Biochemist: The target is a DUF3037 domain-containing protein from Actinomycetes, possibly just one domain of it.

Target sequence: MSTHLSPSLGFDYALLQAVPRVDRGERINVGALLYCKQADFLAAEIHIDAARLRALDPEVDLTGVTDALEAIRAICAGDPKAGQAGAGTLRSRFGWLTAPRSAVVQTGPVHGGLTADPTAELARLMNRLVR

Starting minibinder: SLVRRFEELLEELRRLHEAIRRAKSKEEREALFEEVFDVWFEYNRARQRIAYVRDPEERRELRRLAEEFEELMAEIAALYLAQ

Predicted complex (target, then binder):
């Protein structure tokens, strides 16, 4: 039995959701976004199931969905290609990434939790809720 | 009450929205957006509490306030991305 415990870290997450027809409002989970202030962590993971998306909308623009998700990942990483959106603090980037928008990729509600390892937590969320 | 909390957050967001539209410098606008982030995080904490509200009339009012808040938040996000 370990006598040394890592601190439990507070985190916030939101699912990334594809909305092929904004007017219909139907959505499929295509990723997860996780922010952990104490670990200086902001990242997104992506998984697109093209068949499920096409079942909702046979005319879905998969390139558009992919581009939107890659832009989100670039913002999380602070990639210079993200421009102004990637220039803020991790906190501000998470805040704006989770703000409501009318787009083919949106975030779901923000949820909180505790974890010892935000990288592992993001992987668990992906396996449980996305894949 | 949670309804009062939502009303306070919405009124604060309205105040910040107007201040952002009137801001005369980039520095002033950036400070206001930081205050918006504070309100947004507080809102997300409060929004999670809707699941525990048992009174159907109260739940309906909270959802109406949430919709109004989120519509305004979307407008503010658009201003942020346009600068």
């Amino acid at each position: 039995m370990s006598t040394h415990l890592s601190p439990s870290l507070g985190f916030d997450y939101a699912l990334l959701q594809a909305v092929p027809r904004v007017d219909r409002g139907e959505r499929i989970n295509v990723g997860a976004l996780l922010y952990c202030k104490q670990a200086d962590f902001l990242a997104a993971e992506i998984h697109i199931d093209a068949a499920r998306l096409r079942a909702l909308d046979p005319e879905v623009d998969l390139t558009g969905v992919t581009d939107a998700l890659e832009a989100i990942r670039a913002i999380c990483a602070g990639d210079p290609k993200a421009g102004q959106a990637g220039a803020g603090t991790l906190r501000s980037r998470f805040g704006w990434l989770t703000a409501p928008r009318s787009a083919v990729v949106q975030t779901g509600p923000v949820h909180g939790g505790l974890t010892a390892d935000p990288t592992a937590e993001l992987a668990r969320l992906m396996n449980r809720l996305v894949r | 009450s949670l309804v009062r909390r939502f009303e306070e957050l919405l009124e604060e967001l309205r105040r910040l929205h107007e201040a952002i539209r009137r801001a005369k410098s980039k520095e002033e606008r950036e400070a206001l957006f930081e205050e918006v982030f504070d309100v947004w995080f507080e809102y997300n904490r409060a929004r999670q509490r809707i699941a525990y509200v048992r009174d159907p009339e109260e739940r309906r009012e909270l959802r109406r306030l949430a919709e109004e808040f989120e519509e305004l938040m979307a407008e503010i996000a658009a201003l942020y991305l346009a600068q």

Structural biologist: Every structure here, and every gain, loss or neutral effect, is a computational estimate rather than a measurement.

Biochemist: Is the binder mutant M73D predicted to improve on the starting design, our reference?

Structural biologist: No, it is a large step backward. M73, in the binder's helix 3, rests against the target's W96, A99 and P100. With aspartate there is no reliable pose, probably because a short, charged side chain suits that nonpolar patch poorly.

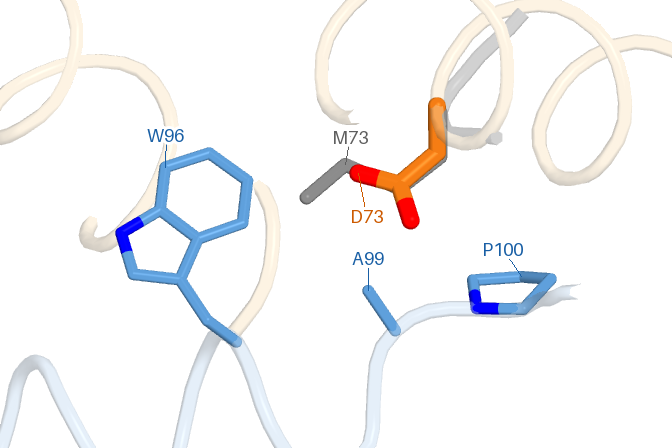
M73D laid onto the reference's pose near target W96, A99 and P100, with the old side chain gray, the new one orange and target residues blue. Only one of the repeated predictions is pictured each time, with dashes for its possible hydrogen bonds; a bond that most other predictions lack is treated as absent in the text.

Biochemist: Does predicted binding survive R45Q/A77M intact?

Structural biologist: Yes, about intact, and the reference stays. In helix 2, Q45 gives up arginine's salt bridge to target D12, and binder Q48 loses its hydrogen bond to the target's V110 backbone. In helix 3, M77 keeps alanine's contact with target W96 and also reaches A99. The effects may cancel, or each may be small.

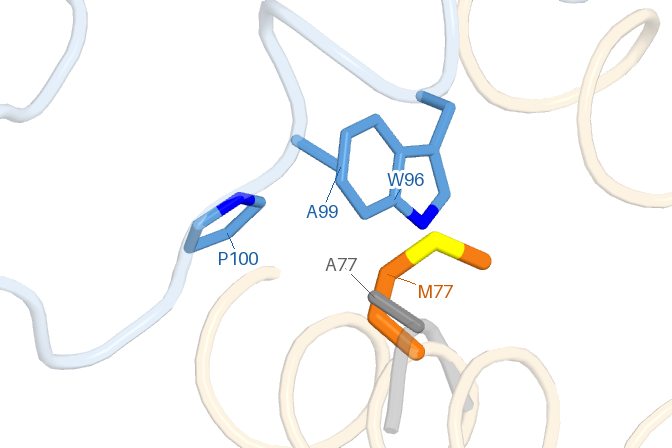
A77M with target W96, A99 and P100.

Biochemist: If L81V were the only difference from the reference, would predicted binding remain the same?

Structural biologist: No, it would increase. L81, near the end of helix 3, has no consistent contact with the target, whereas valine nestles against target A85 and W96. Its compact, branched shape seems to fit better. L81V joins the reference.

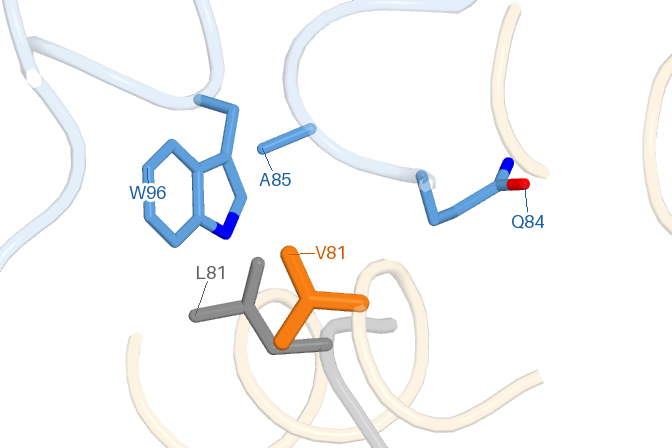
L81V with target Q84, A85 and W96.

Biochemist: Is E34H/A77W likely to gain or lose affinity?

Structural biologist: Likely to lose a great deal. In the reference, binder E34 on helix 2 pairs with target R91, and A77 lies close enough to target W96 for a backbone hydrogen bond. The mutant finds no convincing pose. Tryptophan may be too bulky there, but losing the acid could contribute too.

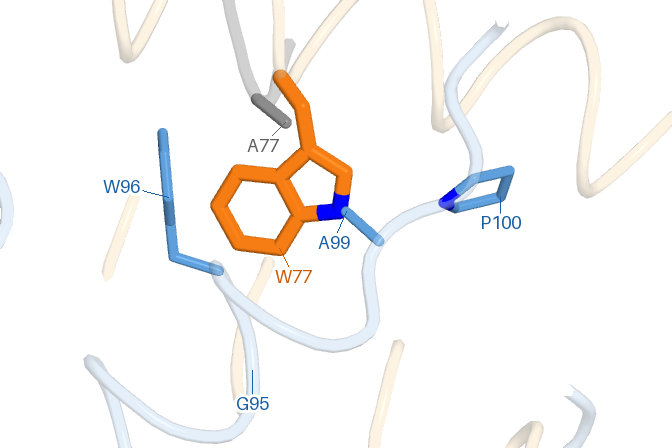
A77W with target G95, W96, A99 and P100.

Biochemist: Would the binder be expected to bind better or worse after A77K?

Structural biologist: Much worse, apparently. Lysine lies against target W96 and A99 and hydrogen-bonds to their backbones, but brings its positive charge near target R101. Binder F33 and M73 gain contact with W96, while V81 loses it. Since the similarly long methionine is tolerated alongside R45Q, I suspect charge more than length.

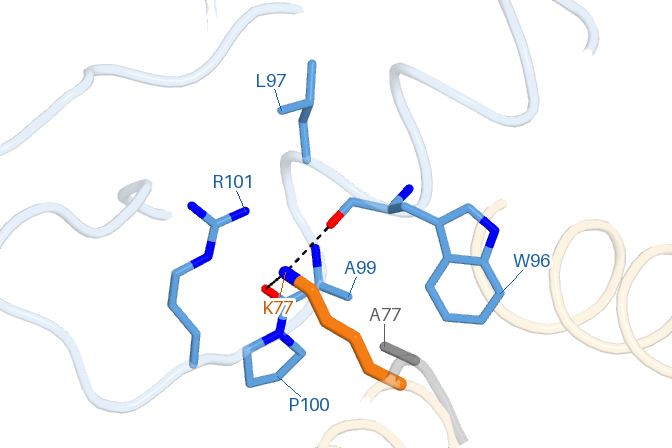
A77K with target W96, L97, A99, P100 and R101.

Biochemist: Statement: E34L/D38S would impair recognition of the target. True?

Structural biologist: True, recognition is predicted to suffer. Both helix 2 acids form salt bridges with target R91. Their replacements hardly reach the target, L34 grazing S92 and S38 grazing R91. That arginine appears to need an acidic partner, though this mutant cannot tell us which matters more.

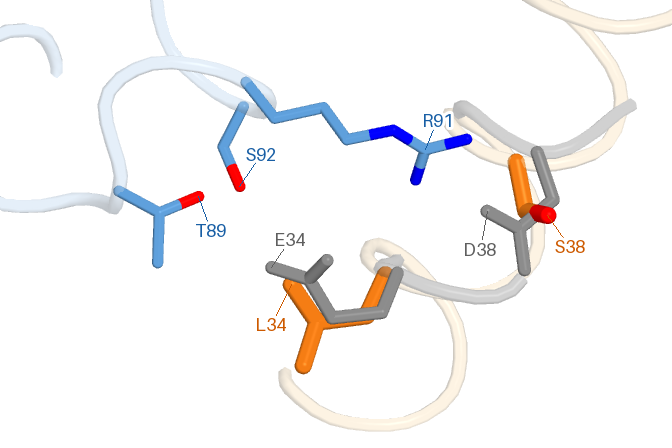
E34L/D38S with target T89, R91 and S92.

Biochemist: Is I20V/I76V predicted to be an improvement on the reference?

Structural biologist: Yes, an improvement, and both mutations carry forward. The contacts don't explain it: neither position, in helices 1 and 3 respectively, steadily touches the target before or after. The smaller side chains might adjust the binder's own packing. Binder E34 even loses its salt bridge to target R91, so that bridge looks dispensable.

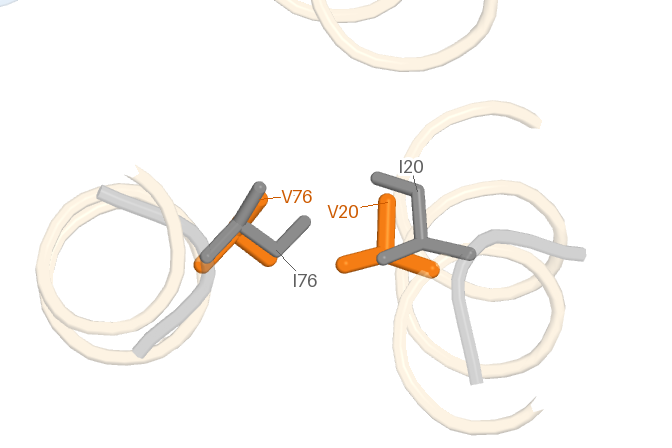
I20V/I76V, with no target residue close enough to draw.

Biochemist: Does binding hold up in the prediction for D38F/N44Y?

Structural biologist: No, it weakens sharply, with no dependable pose. Binder D38 supplies the remaining salt bridge to target R91, and N44, farther along helix 2, sits against target V110. Phenylalanine cannot replace that charge, and tyrosine may crowd the V110 loop. Either could be responsible.

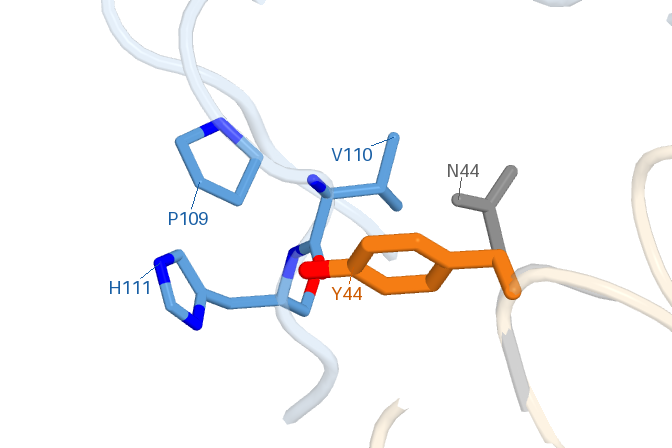
N44Y laid onto the reference's pose near target P109, V110 and H111.

Biochemist: With A74L as the only change, would computed binding stay the same?

Structural biologist: No, it would decrease. A74 in helix 3 touches target P100, and leucine extends to R101 as well. However, binder E70 loses contact with P100, and binder F41 with target Y35. The larger side chain may nudge the binder out of its seat.

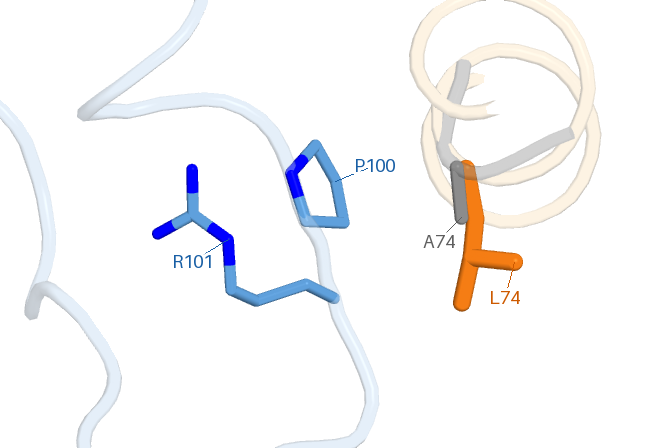
A74L with target P100 and R101.

Biochemist: Assess whether F37Y is likely to gain or lose affinity.

Structural biologist: Likely to lose heavily. Either ring at this helix 2 position lies against target S92, G95 and W96, and the mutant even restores binder E34's bridge to target R91, so the contacts don't account for the loss. Perhaps the added hydroxyl is costly to fit or bury there.

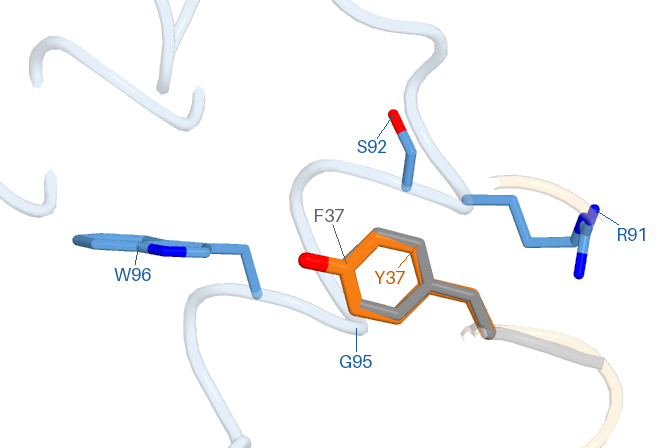
F37Y with target R91, S92, G95 and W96.

Biochemist: Should we expect better or worse binding after F37D/N44L?

Structural biologist: Far worse, with no credible pose. Aspartate puts a charge where the binder's ring covers target S92, G95 and W96, while leucine replaces a small polar side chain against target V110. Given the result for F37Y, I suspect position 37, but N44L is not isolated.

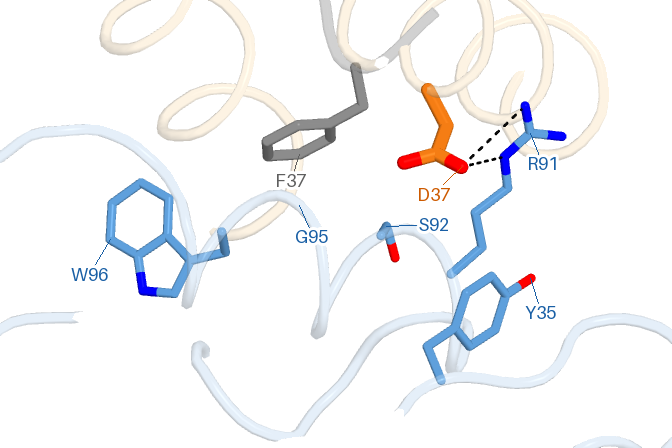
F37D with target Y35, R91, S92, G95 and W96.

Biochemist: Suppose I say A74G/A78P would impair recognition. True?

Structural biologist: Not true; predicted recognition improves, and both mutations enter the reference. Glycine only brushes target P100, which alanine packs against. Position 78 goes from no regular contact to skimming target W96, and binder Y80 loses a hydrogen bond to target S92. None of that explains a gain. Glycine and proline both tend to disrupt helices, so they may reshape the end of helix 3 favorably.

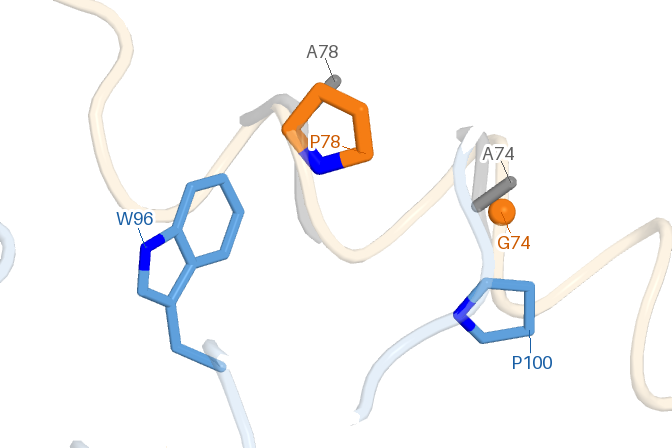
A74G/A78P with target W96 and P100.

Biochemist: Does the prediction put Y80R/A82F ahead of the reference?

Structural biologist: No, it is a step backward. Binder Y80 in helix 3 leans on target W96 and makes a backbone hydrogen bond with Q84. Arginine still touches W96, but bonds to the target backbone at A85 and A87 instead. Position 82, in the binder's tail, stays clear of the target either way. An aromatic ring may suit W96 better, though A82F could share the blame.

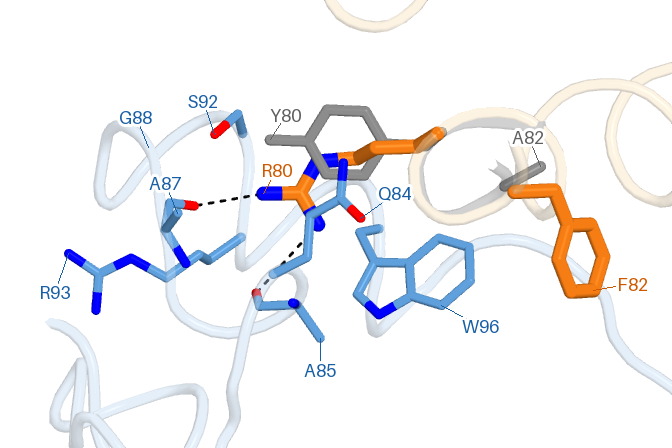
Y80R/A82F with target Q84, A85, A87, G88, S92, R93 and W96.

Biochemist: Does modelled binding come through N44H/M73F intact?

Structural biologist: No, it weakens greatly. Histidine keeps asparagine's contact with target V110, but F73 meets target A99 where methionine meets P100. Binder W40 also loses A99, and binder E70 loses P100. A rigid ring may disturb the fit around that target loop, although histidine could contribute.

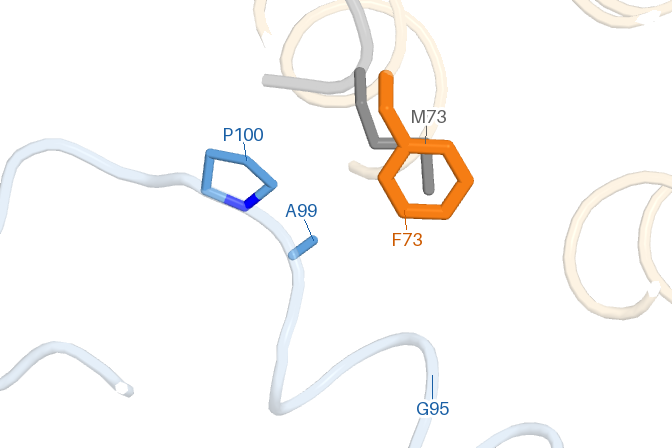
M73F with target G95, A99 and P100.

Biochemist: If only A19R/K24R set a mutant apart from the reference, would predicted binding be unchanged?

Structural biologist: Yes, about the same, so the reference stands. Binder positions 19, in helix 1, and 24, in the following loop, make no lasting target contact with either the old side chains or the arginines.

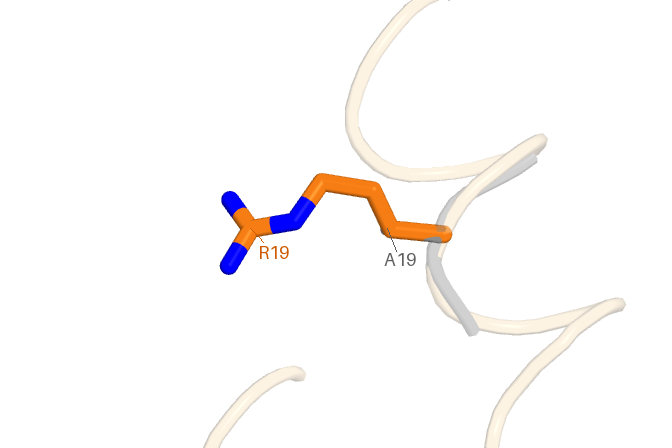
A19R, with no target residue near enough to show.

Biochemist: Is K24R/A82Q likely to gain or lose affinity?

Structural biologist: Likely neither; affinity probably holds, and neither mutation is kept. Both binder loop positions remain out of steady contact with the target, which may be why they tolerate these polar replacements.

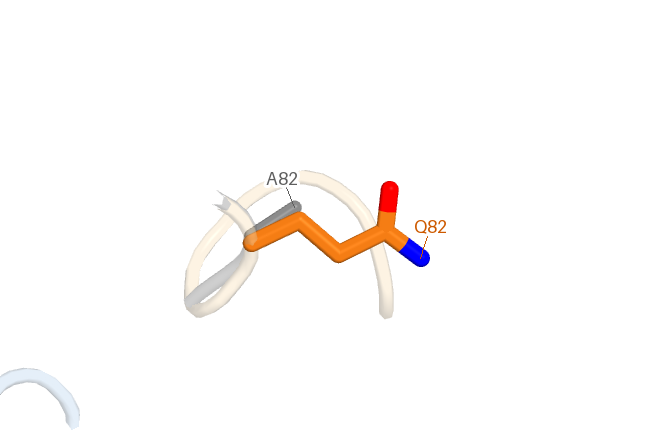
A82Q, with no target residue within drawing range.

Biochemist: Which design comes out best overall?

Structural biologist: The one carrying I20V/A74G/I76V/A78P/L81V. It is predicted to be far better than the start, with a confidently modelled interface.

Final sequence: SLVRRFEELLEELRRLHEAVRRAKSKEEREALFEEVFDVWFEYNRARQRIAYVRDPEERRELRRLAEEFEELMGEVAPLYVAQ

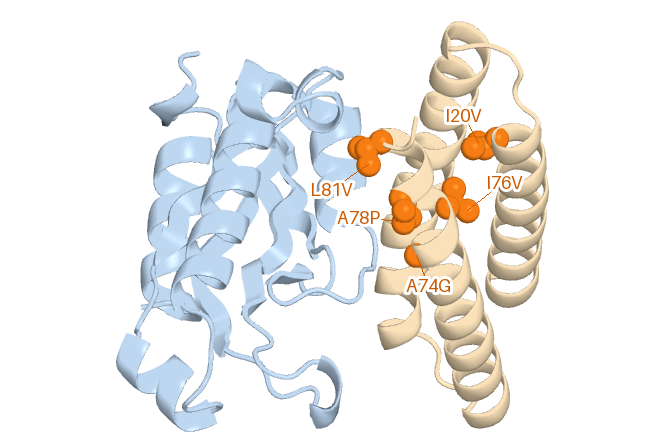
The final complex, with the target pale blue, the binder pale orange and side chains that differ from the start as orange spheres.

Biochemist: What does this target want from a binder?

Structural biologist: The predictions favor largely nonpolar cover from target W96 to P100. On binder helix 2, that means phenylalanine at 37 against target S92, G95 and W96, with acidic D38 nearby to meet R91. Binder W40 covers target G95 and T98 through P100, hydrogen-bonding to T98, while F41 meets target Y35, R91 and F94. Binder N44 touches target V110 and R47 bonds to its backbone. W40, F41 and R47 are never varied, so their value is inferred from contacts alone.

On helix 3, the predictions favor flexible, nonpolar M73 beside E70 at target P100, a small residue at 74, and uncharged A77, aromatic Y80 and compact V81 around target W96. The pairs I20V/I76V and A74G/A78P help for uncertain reasons.

They disfavor a charge at binder position 73 or 77, leucine at 74, even an added hydroxyl at 37, and leaving target R91 without an acidic partner. Every replacement of N44 also fares badly, though always alongside another mutation.